The binder covers a mostly helical surface on a toxin from an unclassified Opitutaceae bacterium, along with part of a strand near the toxin's N-terminus. Hydrophobic patches lie there among charged side chains. The binder is an antibody Fv.

Target sequence: MSRYHLTPVALADATSIQDYIAQDSPGAAVRWLDALEQLLSRLAENPQMGRPREELRPRLRSIPLGRYVVFYRESKRGVEIIRVLHSARDIQTLFSRS

Starting design: VH: EVQLVESGGGLVQPGKSLKLSCEASGFDLDWPATHWVRQAPGRGLESVAYIGTLGDKKKYADAVKGRFTVSRDNAKNLLFLQMNILKSEDTAMYYCARRIRGKYYWGQGTMVTVSS VL: DIQMTQSPSSLPASLGDRVTINCQASQDVSDIVNWYQQKPGKAPKLLIYYITSLQDGVPSRFSGSGSGRDSSFTISSLESEDIGSYYCQQFGLSPLTFGPGTKLEIK

Predicted starting complex, target first:
């Protein structure tokens, strides 16, 4: 069975985004989480869906979700979610620290 | 598909403890927001405990605060409810519930009876 | 926390009747309300999610509507299998909150 796993940092990312959206609309936050879960399930079944991001880290891929971008790598059982970040953030700087 | 199975219920005397478990299967995720809900015989549904994404957002019903503790093991897809200092008022069917894309999935429940 | 109220608490009705159950939240719950049917001795069964969306396998005689703090659940033509208790429920990032329930009985 294909699965997805969020790293602790990715889980914190998703939680922060959820909380940010909920400040204006709890309903919108819930819908955003649902959309994220659906996307991650699809990625687990088809890890090659996202575009390669080798310039950031080896074997890293990304796929958009509205204003956010999901960064992930293929794993033995499906995918590992590395980060979930707002698309306006300085992605190069964020990944260069790791 | 999605299945939740509660276990650990039984008949216990007042003041004793029980630990309930909820095993999830048919999921492809470790998404952590999960609930314990109970229903006393002939009564409505009551939320008992909630645990959030990082395990640091725990909330409890006033009636169980200080006596019950919710915890989880994401790697094994297990949710737990440690119930201490049980009272006759805690007699109920205990369900775990999990939200996936707006829908809540429920187990079949495990019965806890607190009686002398 | 959001408080939910629900009316009526008991609803005797005849086969074929149109029945409506109302639910009100203490805050605006927009599109985060579900409706459940519960038969004695069984777990709650989801009927309506996100106020208006019909769960797969649920008959089209069931429907939901609402906005703001108010939501309602309707059975367009009551059937004998619809006996049971009905609950509205909000969901979100906090604990679940349920209405107190409506016991639907066939006269």
């Amino acid at each position: 069975m294909s699965r997805y796993h969020l790293t602790p940092v990715a889980l914190a990312d998703a939680t922060s985004i959820q909380d940010y959206i909920a400040q204006d609309s709890p309903g919108a936050a819930v819908r955003w989480l649902d959309a994220l879960e659906q996307l991650l399930s699809r990625l687990a079944e088809n890890p090659q869906m996202g575009r390669p991001r080798e310039e950031l880290r080896p074997r890293l891929r990304s796929i958009p979700l509205g204003r956010y971008v999901v960064f992930y790598r293929e794993s033995k059982r499906g995918v590992e979610i590395i980060r979930v970040l707002h698309s306006a953030r300085d992605i190069q700087t964020l990944f260069s620290r790791s | 598909e999605v299945q939740l199975v509660e276990s650990g219920g039984g008949l216990v005397q007042p003041g004793k403890s029980l630990k309930l478990s909820c095993e999830a299967s048919g999921f492809d995720l470790d998404w952590p927001a999960t609930h314990w809900v109970r229903q006393a015989p002939g009564r409505g549904l009551e939320s008992v405990a909630y645990i959030g994404t990082l395990g640091d957002k725990k909330k409890y019903a006033d009636a169980v605060k200080g006596r019950f503790t919710v915890s989880r093991d994401n790697a094994k897809n297990l949710l737990f409810l440690q119930m201490n200092i049980l009272k006759s008022e805690d007699t109920a069917m205990y369900y775990c519930a999990r939200r996936i894309r707006g829908k809540y999935y429920w187990g079949q429940g495990t019965m806890v009876t607190v009686s002398s | 926390d959001i408080q939910m109220t629900q009316s009526p608490s008991s609803l005797p009705a005849s086969l074929g009747d149109r029945v409506t159950i109302n639910c009100q939240a203490s805050q605006d719950v927009s599109d985060i309300v579900n409706w459940y049917q519960q038969k004695p001795g069984k777990a709650p069964k989801l009927l309506i999610y996100y106020i208006t969306s019909l769960q797969d396998g649920v008959p089209s005689r069931f429907s939901g509507s609402g906005s703001g703090r108010d939501s309602s659940f309707t059975i367009s033509s009551l059937e004998s299998e619809d006996i049971g208790s009905y609950y509205c429920q909000q969901f979100g990032l906090s604990p679940l909150t349920f209405g107190p329930g409506t016991k639907l009985e066939i006269k």

All structures and effects described here are computed predictions, with no experiment behind them. Binder residues carry H: (heavy chain) or L: (light chain), target residues have no prefix, and numbering is sequential along each chain. Each round alters the best design so far, the incumbent, and is compared with it.

## Round 1: CDR-H1 and CDR-L2

Is the predicted effect of H:D28L with L:Y50K on affinity positive, negative, or null? Negative.

In the starting design, L:Tyr50 rests against Val30 and Arg31 and hydrogen-bonds to Asp34, while H:Asp28 grazes Ser2 and Arg3. Trading an aromatic ring for a positive charge beside Arg31 may hurt, but the variant cannot be placed reliably, and neither substitution can be blamed alone.

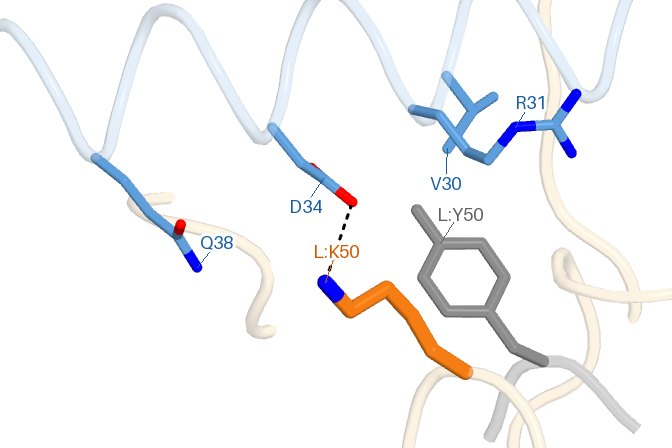
L:Y50K is shown with the old side chain gray, the new one orange, and target residues Val30, Arg31, Asp34 and Gln38 blue. These views use one predicted model apiece and draw its polar contacts as dashes; the description keeps to bonds found in a majority of the models.

## Round 2: A glycine in CDR-L3

How would you characterise the modelled effect of L:G92L on binding? Favourable: this variant becomes the incumbent.

The glycine only brushes Val30, whereas leucine lies against Pro26, plausibly burying that nonpolar ring. Its neighbour L:Leu93 moves from Gln18 to Pro26, and H:Arg101 gains contact with Glu37.

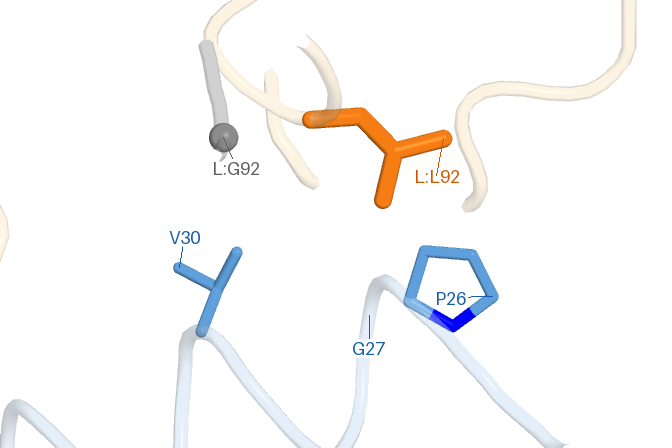
L:G92L is shown beside target residues Pro26, Gly27 and Val30.

## Round 3: Aliphatic side chains

With L:Y50L and L:L93I, is predicted binding stronger or weaker? Weaker.

Leucine cannot reproduce the hydrogen bond from L:Tyr50 to Asp34, and isoleucine may fit Pro26 differently from L:Leu93. Both explanations are tentative, since the variant has no dependable pose.

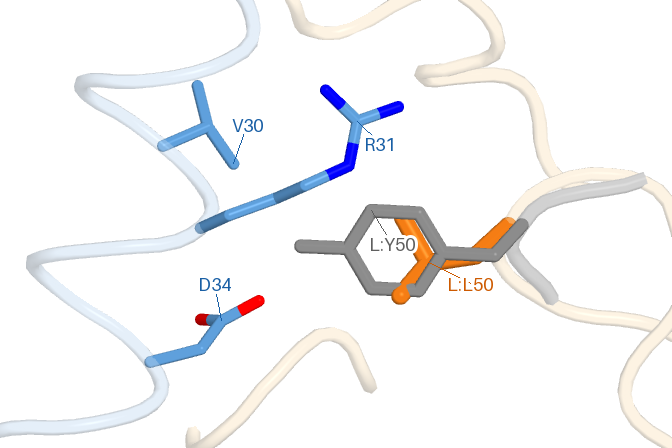
L:Y50L is shown beside target residues Val30, Arg31 and Asp34.

## Round 4: CDR-H1 and CDR-L3

After H:W31K, L:F91Y, L:L92I and L:L93N, is the binder expected to attach better? No, far less well.

The incumbent's H:Trp31 sits among Leu6, Leu11, Ala14, Leu33 and Leu36 and hydrogen-bonds to Glu37. Lysine probably suits this oily patch poorly, but the other substitutions also alter residues touching Val30 and Pro26. No trustworthy pose emerges to separate their effects.

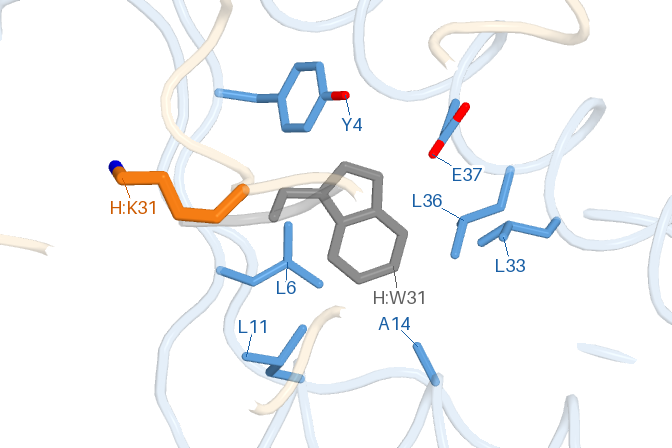
H:W31K is laid onto the earlier pose, among target residues including Leu6, Leu11, Leu33 and Glu37.

## Round 5: Across several loops

Do H:D30T, H:L54F, H:G102W and L:F91L have a positive, negative, or null effect on computed affinity? Strongly negative.

H:Gly102 bonds to Asp34 through its backbone, an approach that may leave no room for tryptophan. The other positions adjoin His5, Leu11 and Val30. With the variant's placement uncertain, the cause stays open.

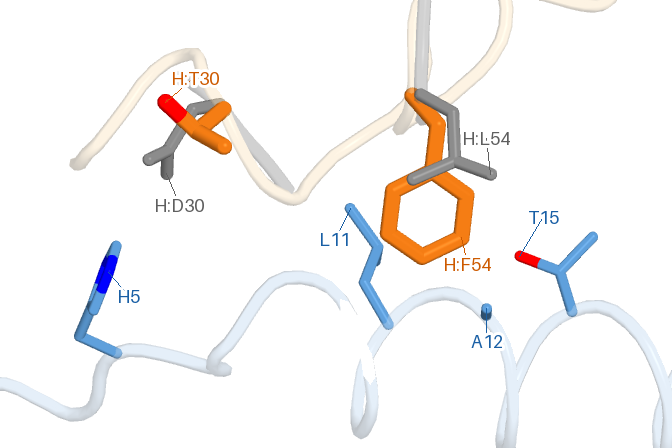
H:L54F and H:D30T are laid onto the earlier pose, near target residues His5, Leu11, Ala12 and Thr15.

## Round 6: Charged heavy-chain residues

How would you describe the predicted effect of H:D30E with H:R101A? Highly favourable: modelled binding improves greatly, and both are carried forward.

The longer H:Glu30 settles against Leu11, which aspartate only skims. H:Ala101 gives up arginine's packing against Glu37 and Gln38 but keeps the backbone hydrogen bond to Glu37. Salt bridges appear from H:Asp28 to Arg3 and from H:Arg98 to Glu37, and H:Pro32 meets Leu33. Removing the bulky arginine may let the loops seat better, though neither substitution is tried alone.

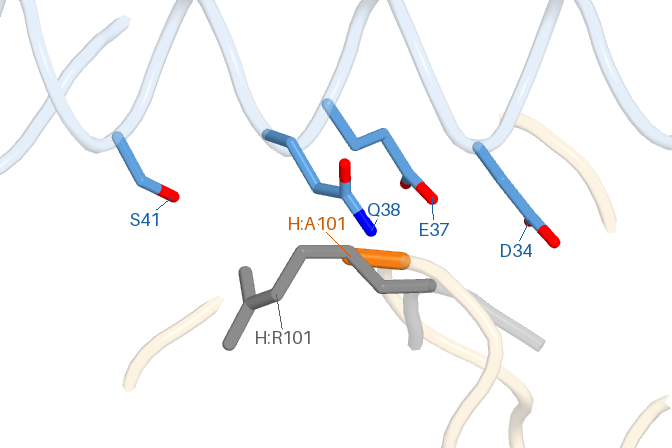
H:R101A is shown beside target residues Asp34, Glu37, Gln38 and Ser41.

## Round 7: A proline in CDR-H1

Which word fits the modelled binding of H:P32A, stronger or weaker? Weaker.

Alanine loses proline's contact with Leu33. H:Glu30 also leaves Leu11, and H:Trp31 leaves Ala14 and Leu33, suggesting that the rigid proline positions its neighbours.

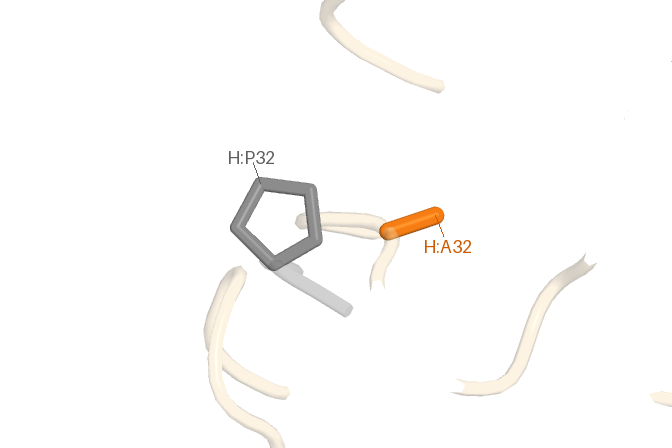
H:P32A is shown with the old binder laid onto the new pose and no target residue close enough to draw.

## Round 8: One aromatic for another

After H:W31Y, is the binder predicted to attach better than before? No, less well.

Tryptophan spans the hydrophobic patch, while the smaller, more polar tyrosine only brushes Tyr4 and Leu6. Supporting contacts go too: H:Glu30 with Leu11, H:Pro32 with Leu33, and H:Arg98 with Glu37. In this setting, tyrosine seems unable to fill the space.

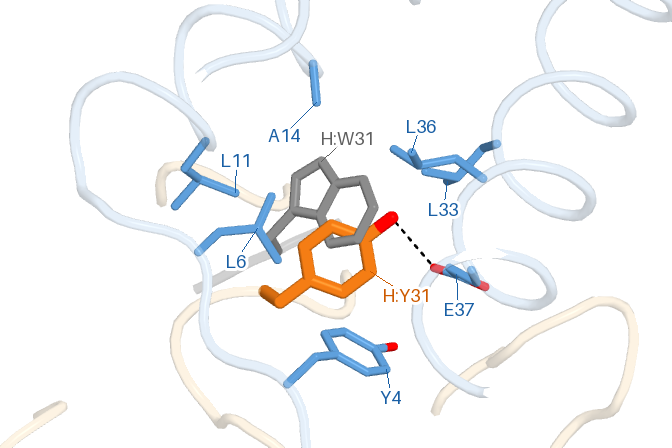
H:W31Y is shown among target residues including Tyr4, Leu6, Leu11 and Leu33.

## Round 9: Aromatic and basic residues

Is the computed effect of H:W31Y, H:K57R, H:R99K and H:I100F on affinity positive, negative, or null? Negative.

H:Arg57 and H:Lys99 preserve the salt bridges to Asp19 and Asp34, respectively. H:Phe100 presses against Tyr4 and Glu37, where isoleucine hardly reaches Glu37. However, H:Tyr31 retains only Leu11 and the same supporting contacts vanish, which probably outweighs the gain.

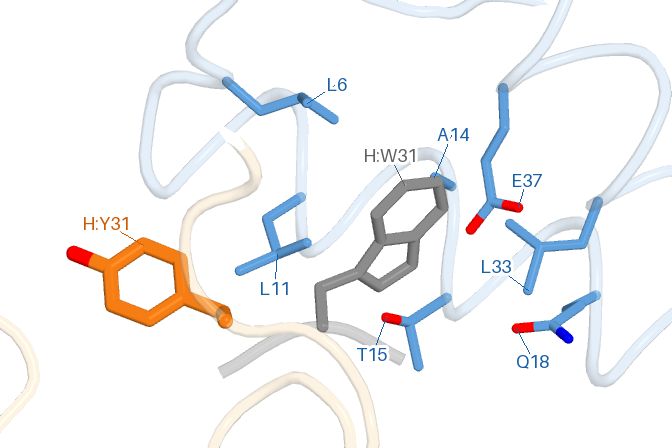
H:W31Y is shown among target residues including Leu11, Ala14, Thr15 and Gln18.

## Round 10: A ring in CDR-H3

How would you characterise the predicted effect of H:I100F alone? Unfavourable: modelled binding suffers.

Phenylalanine exchanges a glancing touch on Glu37 for packing against Tyr4, and H:Thr53 reaches Leu33. Yet H:Pro32 leaves Leu33 and the bridge from H:Arg98 to Glu37 breaks, so accommodating the ring may cost more than it returns.

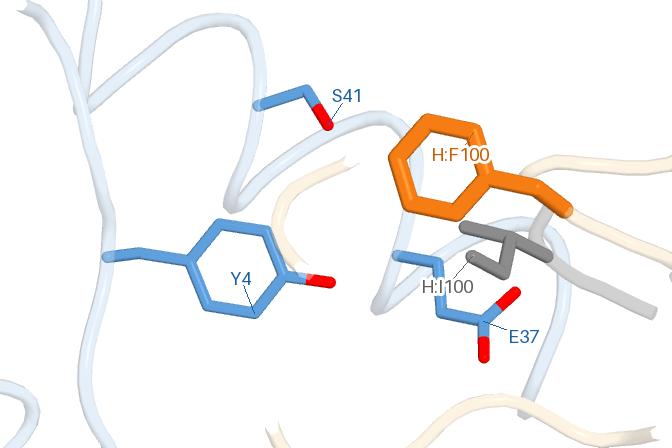
H:I100F is shown beside target residues Tyr4, Glu37 and Ser41.

## Round 11: A pair in CDR-H1

With H:D28A and H:W31Y, is expected binding stronger or weaker? Weaker.

H:Ala28 touches Tyr4 but cannot make aspartate's salt bridge to Arg3 or hydrogen bond to His5. H:Tyr31 finds no lasting partner, and the supporting contacts lost in round 8 disappear again. Both substitutions plausibly contribute.

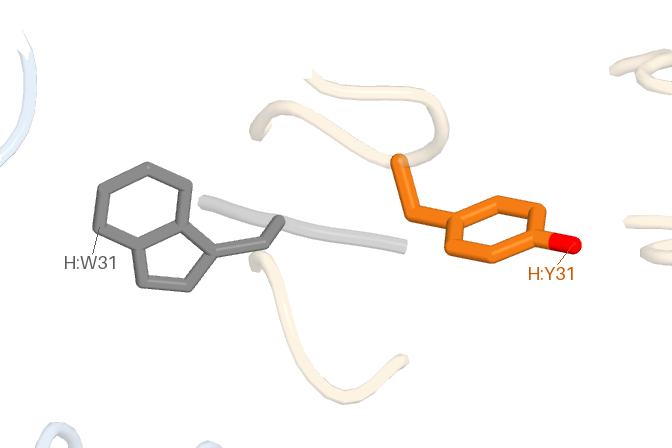
H:W31Y is shown with the old binder laid onto the new pose and no target residue within drawing range.

## Round 12: An alanine in CDR-H1

After H:A33Q, is the binder predicted to attach better? No, about as before, so the incumbent stays.

Neither alanine nor glutamine makes steady contact with the target, which probably explains the indifference.

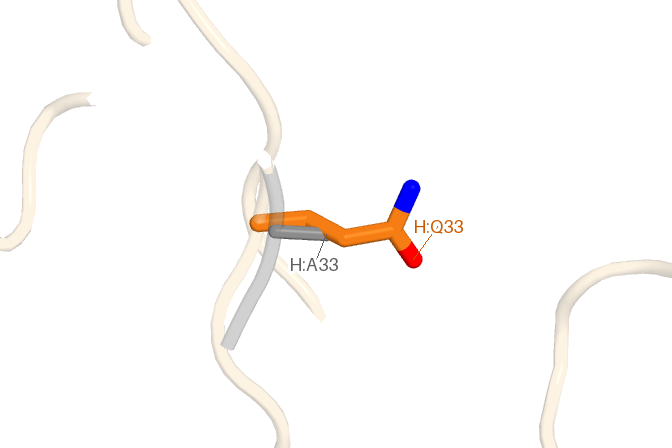
H:A33Q is shown with no target residue near enough to draw.

## Round 13: Redistributing bulk

Do H:L54F, H:I100L, L:Y50G and L:F91A have a positive, negative, or null effect on predicted affinity? Negative.

The pose shifts. H:Phe54 extends beyond Leu11 to Ala14, Thr15 and Leu33, while H:Trp31 loses Ala14 and Leu33, and H:Leu100 leans on Glu37. Stripping the light-chain rings removes their contacts with Val30, Arg31 and Asp34, a loss the new heavy-chain contacts apparently cannot repay.

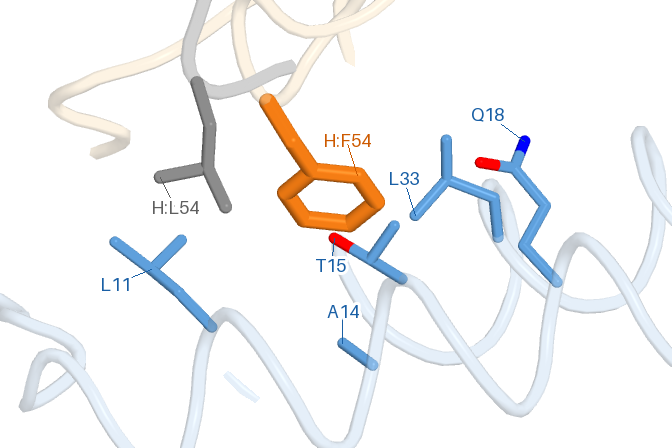
H:L54F is shown near target residues Leu11, Ala14, Thr15 and Leu33, with the old binder laid onto the new pose.

## Round 14: Length and charge

How would you describe the computed effect of H:D28E, H:K57R, H:I100V and L:L93R on binding? Unfavourable.

The heavy-chain substitutions preserve the bridges to Arg3 and Asp19 and the faint touch on Glu37. However, H:Glu28 lacks the hydrogen bond to His5, and the charged L:Arg93 abandons Pro26. Either loss could matter.

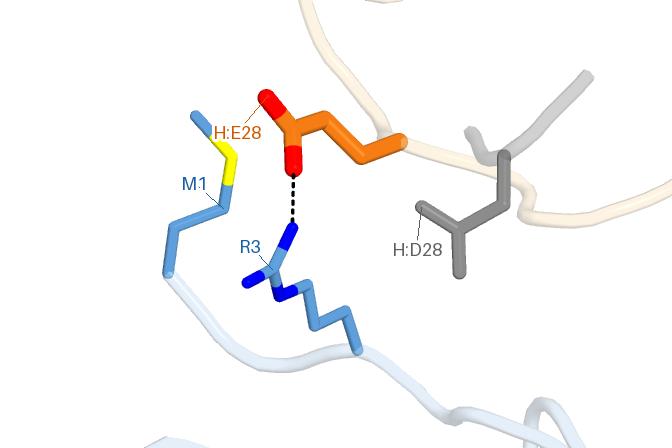
H:D28E is shown near target residues Met1 and Arg3, with the old binder laid onto the new pose.

## Round 15: Aromatic to aliphatic

Is the H:W31L variant's predicted binding stronger or weaker? Weaker.

Leucine keeps Leu6, Leu36 and Glu37 and adds Tyr4, but misses Leu11, Ala14 and Leu33. H:Glu30 turns from Leu11 to bond with His5 and the Leu6 backbone, while H:Pro32 and H:Arg98 lose their partners. Hydrophobicity without tryptophan's breadth seems insufficient.

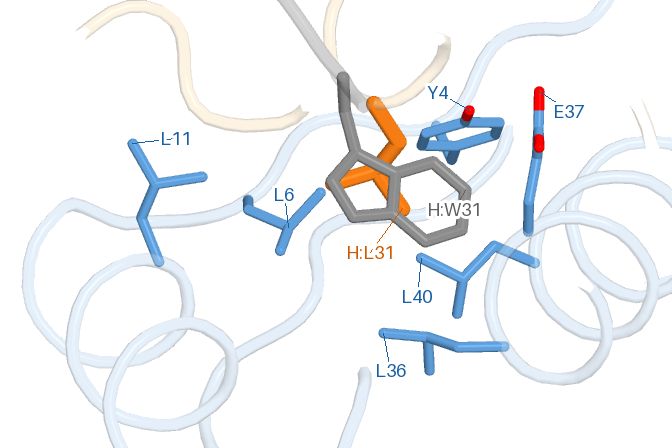
H:W31L is shown near target residues including Tyr4, Leu6, Leu36 and Glu37, with the old binder laid onto the new pose.

## Round 16: Loops on both chains

After H:W31Y, H:I100F, L:S30D and L:P95L, is the binder expected to attach better? Yes, and this variant becomes the incumbent.

In a shifted pose, H:Tyr31 lies along Tyr4, His5 and Leu6, hydrogen-bonding to His5 and the Leu6 backbone. H:Thr53 and H:Leu54 take over part of tryptophan's former patch, and H:Phe100 rests on Glu37 and Ser41. Where serine has no steady partner, L:Asp30 touches Gly27 and makes a salt bridge and a backbone hydrogen bond with Arg31. Neither L:Pro95 nor L:Leu95 holds a target contact, and the supporting contacts lost in round 8 go again.

Each heavy-chain substitution loses alone, and they lose together in round 9 with other partners. The new bridge to Arg31 may tip the balance, but no variant isolates it.

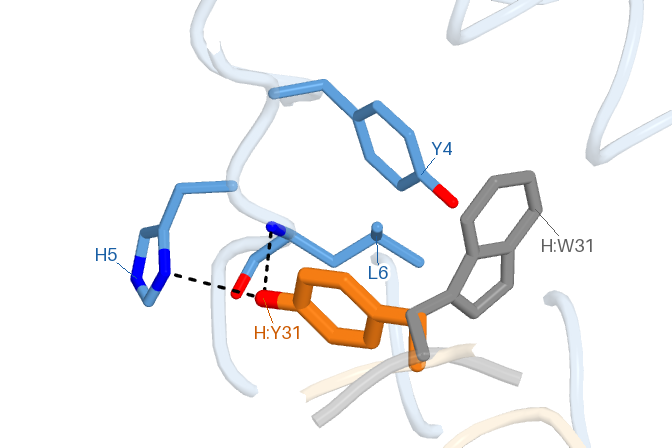
H:W31Y is shown near target residues Tyr4, His5 and Leu6, with the old binder laid onto the new pose.

## What this target wants

The round 16 design is the best overall, predicted to bind far better than the start. It carries H:D30E, H:W31Y, H:I100F, H:R101A, L:S30D, L:G92L and L:P95L.

Final design: VH: EVQLVESGGGLVQPGKSLKLSCEASGFDLEYPATHWVRQAPGRGLESVAYIGTLGDKKKYADAVKGRFTVSRDNAKNLLFLQMNILKSEDTAMYYCARRFAGKYYWGQGTMVTVSS VL: DIQMTQSPSSLPASLGDRVTINCQASQDVDDIVNWYQQKPGKAPKLLIYYITSLQDGVPSRFSGSGSGRDSSFTISSLESEDIGSYYCQQFLLSLLTFGPGTKLEIK

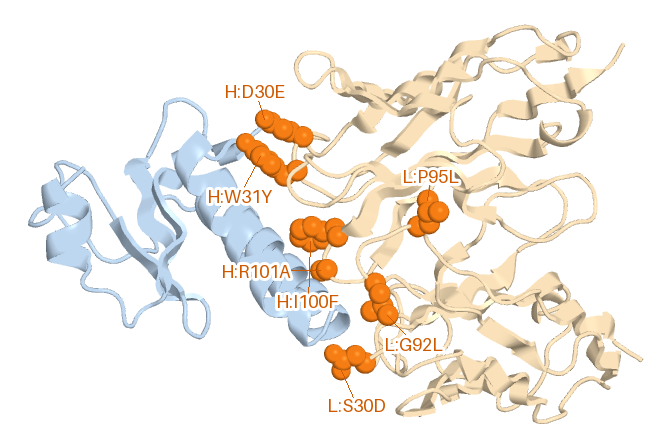
The whole final complex is shown with the target pale blue, the binder pale orange, and side chains that differ from the start as orange spheres.

The predictions favour hydrophobic cover flanked by matched charges. H:Thr53 and H:Leu54 together cover Leu11, Ala14 and Leu33. Leucine at L:92 covers Pro26, and nonpolar residues at L:32, L:91 and L:93 gather on Val30. Acids at H:28 and L:30 face Arg3 and Arg31, bases at H:57 and H:99 face Asp19 and Asp34, and L:Tyr50 offers a ring to Arg31 and a hydrogen bond to Asp34. Alanine at H:101 is favoured in company with glutamate at H:30.

At H:31, the models favour tryptophan on the hydrophobic patch, or tyrosine on the strand when accompanied by H:Phe100, L:Asp30 and L:Leu95. They argue against making H:W31Y or H:I100F alone, shrinking H:31 to leucine, or replacing H:Pro32 with alanine. Less certainly, because these changes come only in groups, they also discourage removing the rings at L:50 and L:91, placing positive charge at H:31 or L:93, and adding bulk at H:Gly102.